The target is the SseB protein N-terminal domain-containing protein from Streptomyces.

Target sequence: MCDDSIPKELFAAAAQDALRDLHQAPDDLAALDTLAACDILVPEPTELGTHDHPEEGGLTLPVIDDPPRLRAVPVFTSAERMGQALPDVVVSHQIQLGLLAANWPTDEDLALLIDPGHHDGVILTSRGVRALLAPPRT

Starting minibinder sequence: MRFEFIYDGKKVVFYQPDKNSEPYVLIDGKLEPVPEEILDLVGAHFNVPDYYKKNGKYKRIKL

The predicted pose of the binder on its target:
Amino acid sequence: MCDDSIPKELFAAAAQDALRDLHQAPDDLAALDTLAACDILVPEPTELGTHDHPEEGGLTLPVIDDPPRLRAVPVFTSAERMGQALPDVVVSHQIQLGLLAANWPTDEDLALLIDPGHHDGVILTSRGVRALLAPPRT
Amino acid sequence: MRFEFIYDGKKVVFYQPDKNSEPYVLIDGKLEPVPEEILDLVGAHFNVPDYYKKNGKYKRIKL
């Protein structure tokens, strides 16, 4: 459903419908599967050279870091929602959410904020990202 | 203010009727004291531009 052959607008709608379904039923496995299959936008941190090294097989995540307890990564289902939340950010990277979750850091408690600033937003802890979005999910 | 969000597969309802009221939360429908981490996450959710700009940190992952 959510793959690279689908126009971004249709793709964003599927992810956003899944977020709405999760607000109705937080344990909705079908909604979690849909969301994990969708691409999301990861804002690029400003002035980093990560776009100069694509062949190194990595992604640099922007981190909201408010010690001692808050480290979180904002991601967005659409450029519209990203622009509303982060008006100064122009560059983003598109990645399948399930792939991002499968590679989520295990060495710290890093939260994931999906569509922060929007009423349909979803917040996951580090454990929640790996348990609910990373394949294979039980 | 009333804000619903999903927190690790649980529905959390955050209530603060006005800025002078103590906030409280319902976690899966059960009234709980507001955990400090939930306050931090709600703050980040509503203030993303300020948090992102002021605390512009990053983390590299391998794919």

Every structure and binding outcome here is a prediction from a modelled interface, not a measurement.

## Trial 1: E4D and K10T

Q: Binder strand residues E4 and K10 only graze the target, E4 at H23 and H119, K10 at P26. Does the E4D, K10T variant bind better or worse than the baseline, the best design so far?

A: Neither; predicted binding is about the same, so the starting design remains the baseline. The shorter side chains make the same faint contacts, suggesting that these positions contribute little.

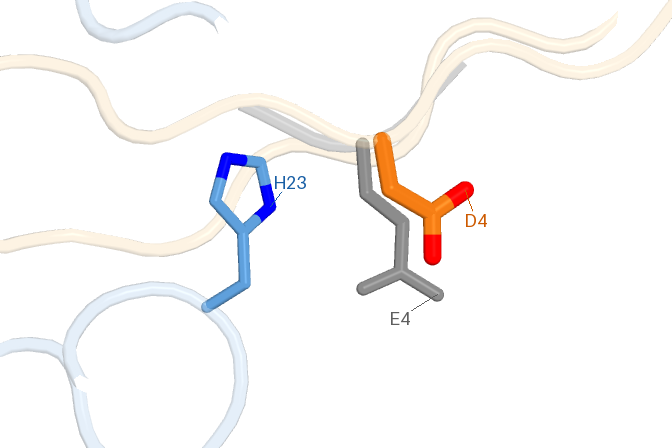
E4D beside target H23, with the old side chain in gray, the new one in orange and the target in blue. Only one of the repeated predictions is pictured each time, with dashes for its possible hydrogen bonds; the description keeps to bonds found in a majority of the models.

## Trial 2: I6H and K62T

Q: In the binder's first strand, I6 rests against target L22, H23, P26 and V122 and pairs its backbone with I123. In the last strand, K62 skims target G57, G58 and N103. Which direction does binding move with I6H and K62T?

A: Nowhere; the prediction stays flat, and neither swap is kept. Histidine loses target H23 but holds the backbone hydrogen bond, which may matter more. Threonine remains peripheral.

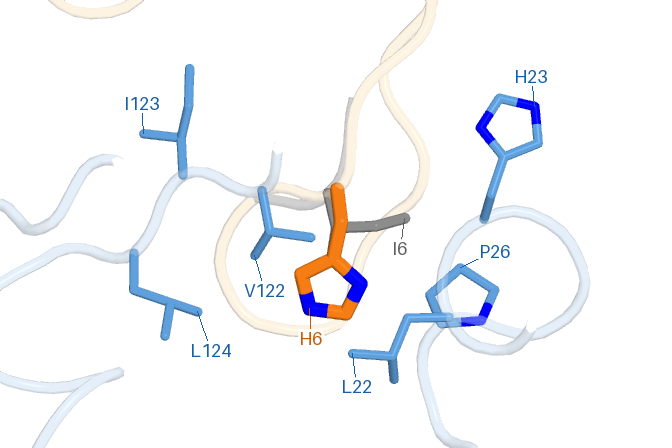
I6H among target L22, H23, P26, V122 and I123.

## Trial 3: F5H and Y58L

Q: Binder F5 lies against target I123, while binder Y58, in the last strand, covers target P45, L48 and T60. What do F5H and Y58L do to the interaction?

A: They are predicted to loosen it, and the baseline stands. The variant has no reliable modelled placement, so its contacts are unknown. A polar histidine may suit target I123 poorly, or leucine may cover too little surface; this trial cannot separate the two.

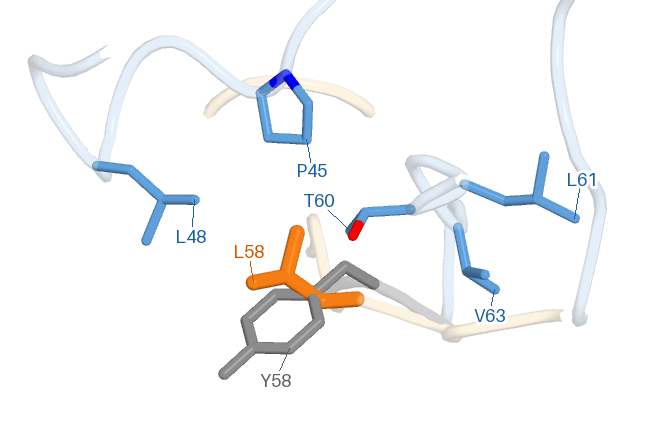
Y58L with target P45, L48 and T60.

## Trial 4: K57R and L63F

Q: Binder K57 pairs its backbone with target V63 and touches D65. The binder's terminal L63 bonds to the backbone of target G57 and meets L59, I95 and N103. Is the K57R, L63F variant a better or worse binder than the baseline?

A: Neither, by prediction, and it is set aside. Arginine adds salt bridges to target D65 and E108 but approaches the positive R71, which may offset them. Phenylalanine trades target L59 for G58 and L99.

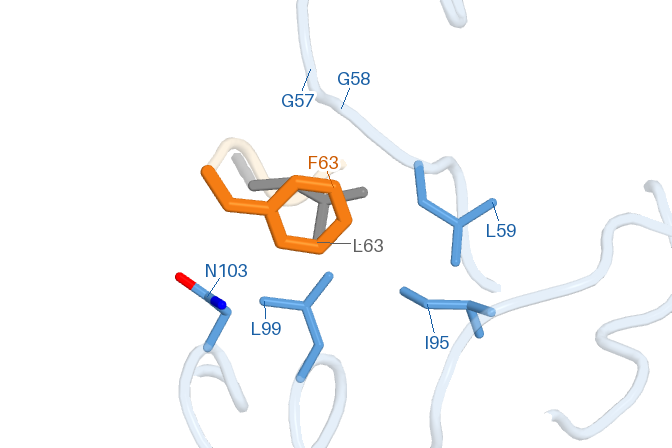
L63F among target G58, L59, I95, L99 and N103.

## Trial 5: E4H and K57Y

Q: Binder E4 brushes target H23 and H119, and binder K57 lies along target V63 and D65. Which way does binding go with E4H and K57Y?

A: Computed binding stays level, leaving the baseline unchanged. Histidine remains marginal. Tyrosine leans on target V63, D65 and R71 and hydrogen-bonds to E108, but binder H45 and Y52 lose hydrogen bonds to the target backbone. Gains and losses may cancel.

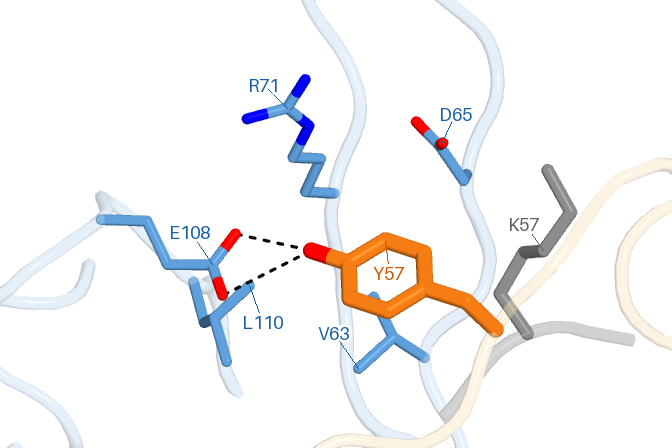
K57Y with target V63, D65, R71 and E108.

## Trial 6: F5W and K57R

Q: Binder F5 contacts target I123, and binder K57 contacts target V63 and D65. How do F5W and K57R affect the interaction?

A: In no notable way; the modelled interaction holds, and neither swap carries forward. Tryptophan finds only target I123, so its larger ring seems to add little. Arginine again bridges to target D65 and E108 while sitting near the like charge of R71.

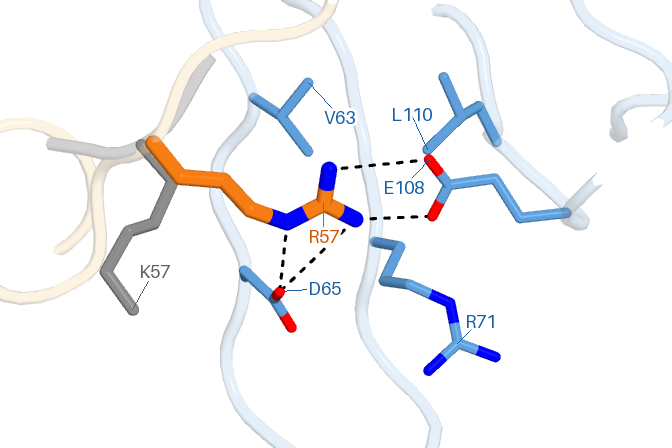
K57R with target V63, D65, R71 and E108.

## Trial 7: D40Y and H45F

Q: In the binder's first helix, D40 touches target L70, while H45 sits on target P116 and G117 and hydrogen-bonds to the G117 backbone. Does the D40Y, H45F variant bind better or worse?

A: It is predicted to bind about as well as the baseline, which stays. Y40 shifts to target R69. F45 contacts target L113, P116, G121 and I123, with a backbone bond to G117. The wider contact brings no evident benefit in this pairing.

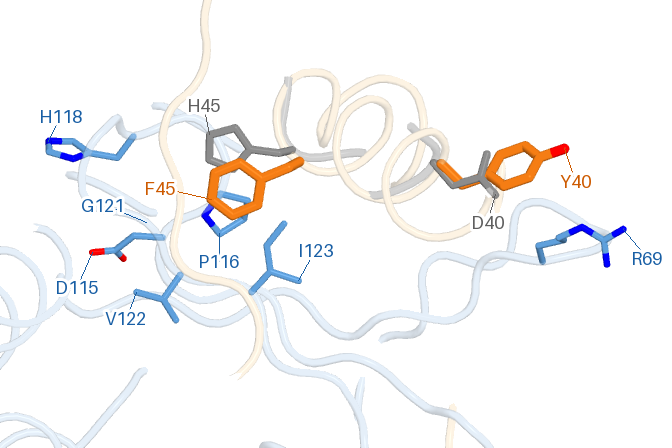
H45F and D40Y with target R69, P116, G121 and I123.

## Trial 8: K57Y and L63Y

Q: Binder K57 adjoins target V63 and D65, and binder L63 meets target G57, L59, I95 and N103. Where does binding move with K57Y and L63Y?

A: Nowhere in the prediction, so both are dropped. Y57 hydrogen-bonds to target E108. Y63 reaches target G58 and L99 but gives up L59 and the backbone bond to G57. Extra bulk at the binder's end appears merely to exchange contacts.

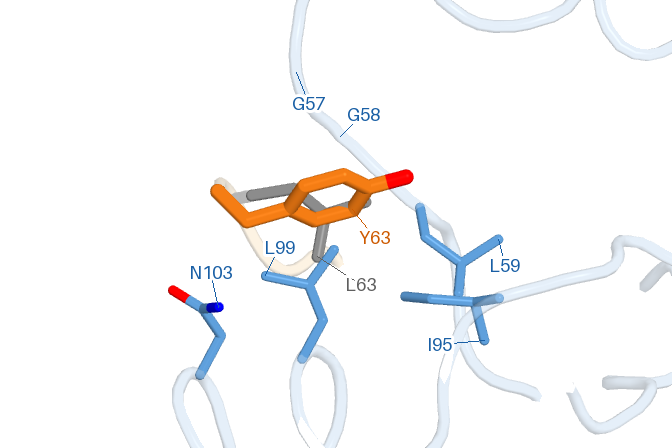
L63Y among target G57, G58, L59, I95, L99 and N103.

## Trial 9: F3N and K62N

Q: Binder F3, in the first strand, has no lasting target contact, and binder K62 just reaches target G57, G58 and N103. What do F3N and K62N do to the interaction?

A: Nothing notable is predicted, and the baseline holds. N3 stays clear of the target, and N62 grazes target G57 and N103. Both side chains probably lie too far out to matter much.

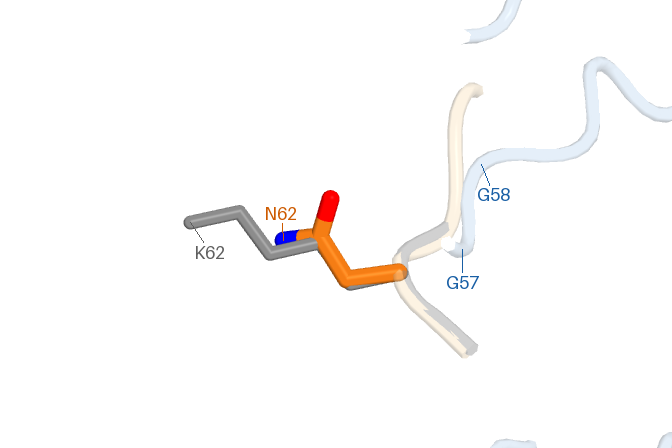
K62N beside target G57 and G58.

## Trial 10: H45F and R60K

Q: Binder H45 rests on target P116 and G117. Binder R60, in the last strand, forms a salt bridge with target E56 and touches G58. Is binding better or worse with H45F and R60K?

A: Neither; it is computed to be much the same, and the swaps are not kept. F45 again spreads toward target L113 and I123. K60 loses target G58 but preserves the salt bridge, so either positive residue seems to serve.

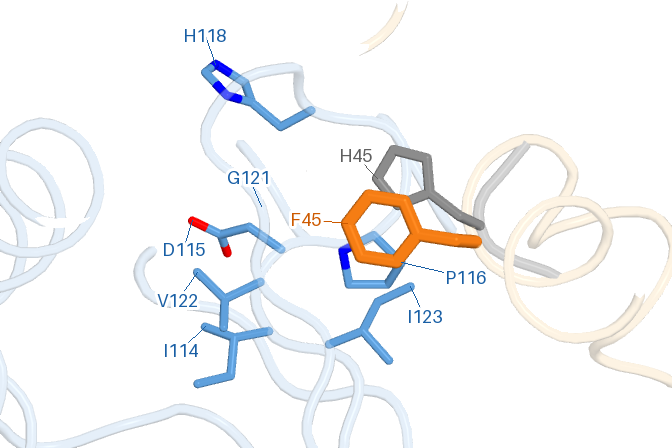
H45F with target D115, P116, G121 and I123.

## Trial 11: Y51T and Y58L

Q: Y51, in the binder's second helix, presses on target I64 and D66, and binder Y58 on target P45, L48 and T60. Which direction does binding take with Y51T and Y58L?

A: Predicted binding stays flat, and the baseline remains. T51 scarcely reaches its neighbours, while L58 keeps target P45 and T60. Since Y58L is tolerated here, F5H becomes the likelier cause of the drop in trial 3, though it is not tested alone.

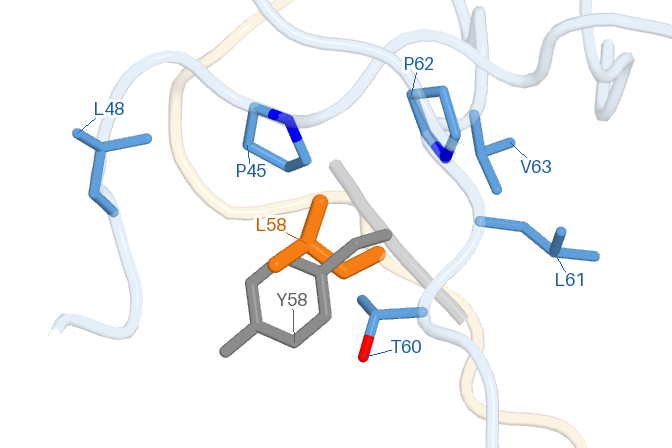
Y58L with target P45, L48, T60 and P62.

## Trial 12: H45F

Q: Binder H45 touches target P116 and hydrogen-bonds to G117. What does H45F alone do to the interaction?

A: The predicted interaction holds steady, and histidine stays. Phenylalanine meets target L113, D115, P116, G121 and I123, and its backbone bonds to G117. The contacts do not explain why this broader footprint gains nothing.

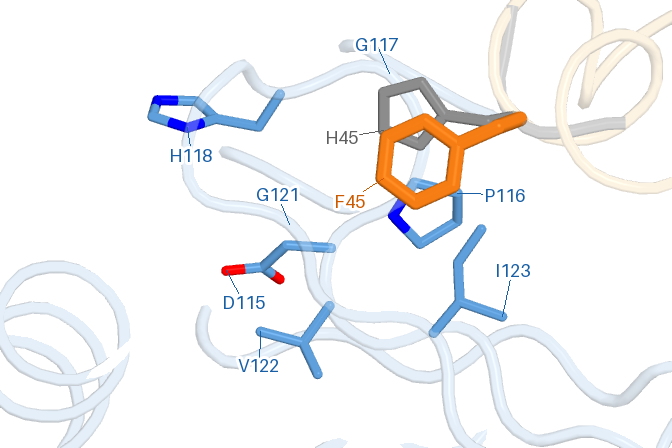
H45F among target D115, P116, G117, G121 and I123.

## Trial 13: I6V and G56V

Q: Binder I6 sits against target L22, H23, P26 and V122, while G56, in the binder's last strand, hardly reaches target V63. Does the I6V, G56V variant bind better or worse than the baseline?

A: Better; predicted binding improves, and both swaps enter the baseline. V6 keeps the old contacts, including the backbone bond to target I123. V56 now rests on target P62 and V63. Valine suits a strand and supplies nonpolar surface that glycine lacks, a plausible reason, though this trial isolates neither swap.

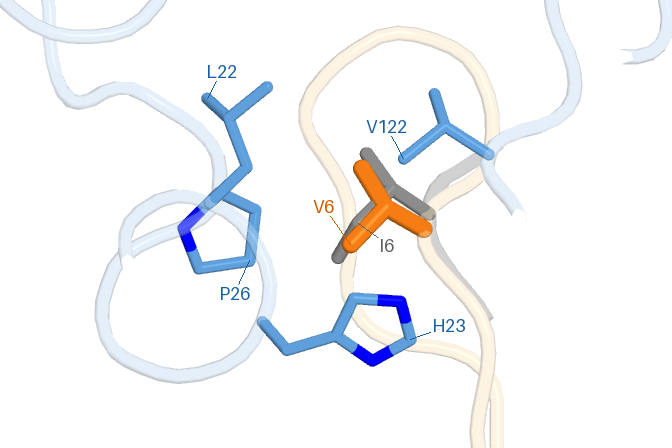
I6V with target L22, H23, P26 and V122.

## Trial 14: V42I and G43Y

Q: V42 and G43, in the binder's first helix, make no consistent contact with the target. Which way does binding move with V42I and G43Y?

A: Upward in the prediction, and both carry forward. I42 just brushes target I123, and Y43 still has no steady partner. Elsewhere, binder L41 gains target A111, and binder K54 forms a salt bridge with target D66. Direct contacts explain little; the pair may steady or reposition the helix.

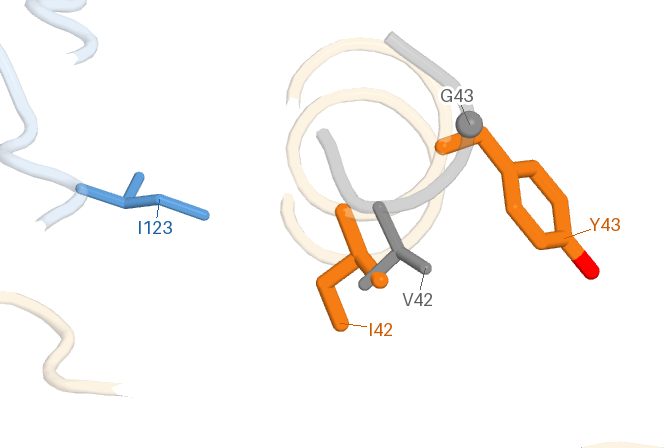
V42I and G43Y with target I123.

## Trial 15: V56G

Q: Binder V56 lies against target P62 and V63. What does V56G do to the interaction?

A: It loosens the modelled interaction, so the baseline keeps valine. Glycine loses both contacts, and the salt bridge from binder K54 to target D66 also disappears. This single swap shows that V56 matters to the prediction, probably through nonpolar packing and a firmer strand.

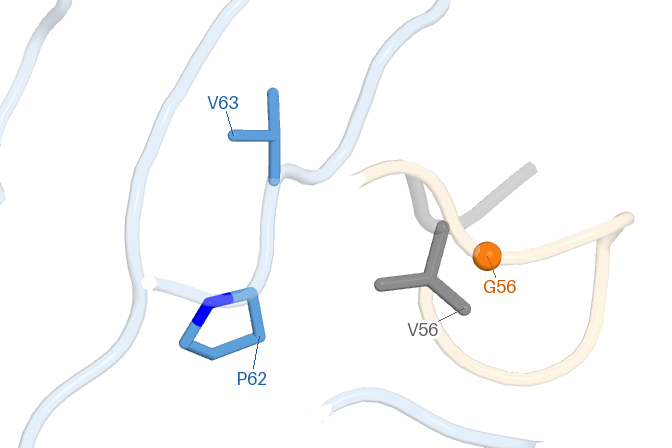
V56G beside target P62 and V63.

## Trial 16: Y7F

Q: Y7, in the binder's first strand, contacts target I123 and T125 in the baseline. Does the Y7F variant bind better or worse?

A: Better; computed binding improves, and F7 joins the baseline. The ring touches the same residues, while binder D40 gains a salt bridge with target R69. Removing the hydroxyl may make the ring easier to bury, but the local contacts do not establish the reason.

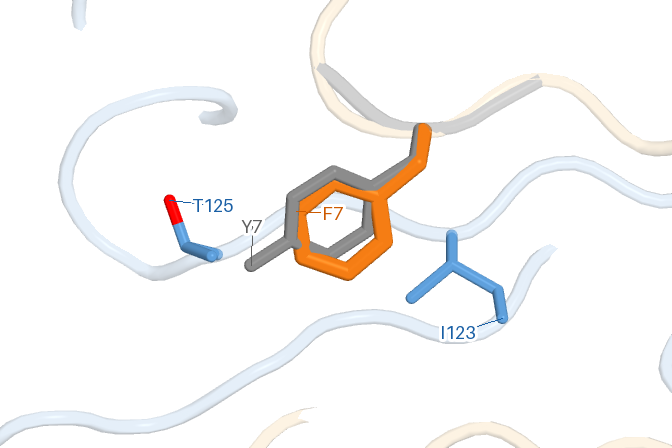
Y7F beside target I123 and T125.

## Trial 17: V13I and P49L

Q: V13, in the binder's second strand, has no stable target contact, and P49, in its second helix, skims target A85 and L86. Which direction does binding move with V13I and P49L?

A: Upward, by prediction, and both swaps are kept. L49 settles on target L86 and P87, while I13 stays off the interface. Leucine may cover this nonpolar patch better than proline, although an effect of V13I within the binder cannot be excluded.

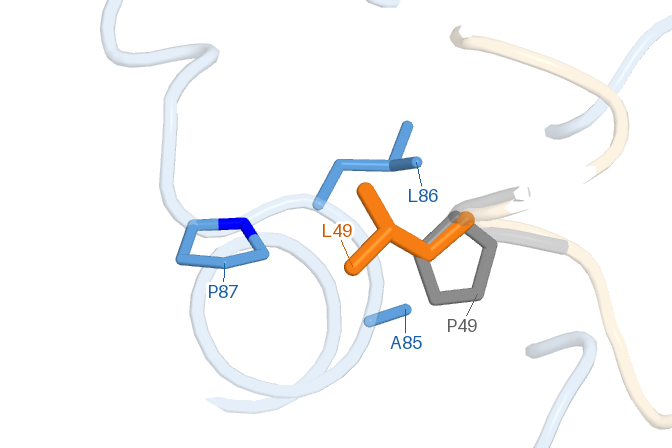
P49L with target A85, L86 and P87.

## The best design

The best design carries I6V, Y7F, V13I, V42I, G43Y, P49L and G56V. It is predicted to bind far better than the start, and its interface is modelled with confidence.

Final sequence: MRFEFVFDGKKVIFYQPDKNSEPYVLIDGKLEPVPEEILDLIYAHFNVLDYYKKNVKYKRIKL

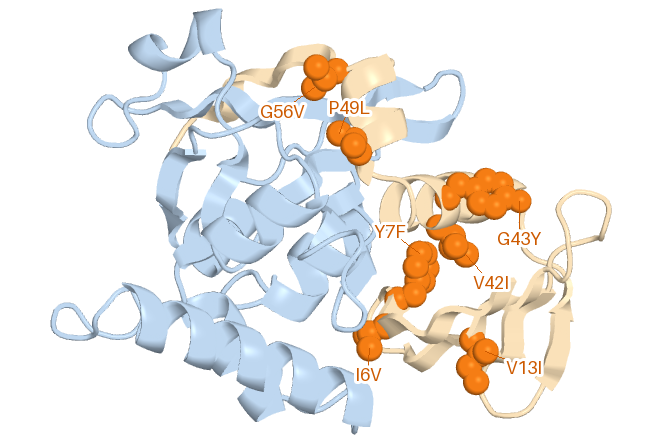
The final complex, with the target in pale blue, the binder in pale orange and side chains that differ from the start as orange spheres.

## What this target wants

The predictions favor a binder that pairs backbones with two stretches of the target. Binder V6 and D8 bond to target I123, with the nonpolar rings of binder F5 and F7 against that same residue and D8 also bonding to target T125. Binder N55, K57, K59, I61 and L63 run along target D65, V63, L61, L59 and G57. Along this stretch, the best-supported preference is valine over glycine at binder position 56, covering target P62 and V63.

Between these strands, the favored design lays nonpolar and aromatic helix side chains on the target: binder L41 on target L70, A111 and I123, binder Y52 on target P62, I64 and P74, and binder L49 on target L86 and P87. Charges complement them, with binder E36 meeting target R69, binder K54 meeting target D66, and binder K59 meeting target D107 and E108. Most of these roles rest on modelled contacts alone, and the swaps at binder positions 6, 13, 42, 43 and 49 are supported only as members of pairs.

The predictions argue against glycine at binder position 56 and, less certainly, histidine at 5, and they prefer phenylalanine to tyrosine at 7. They show no reward for the larger side chains tried at 45, 57 and 63, even where these add contacts.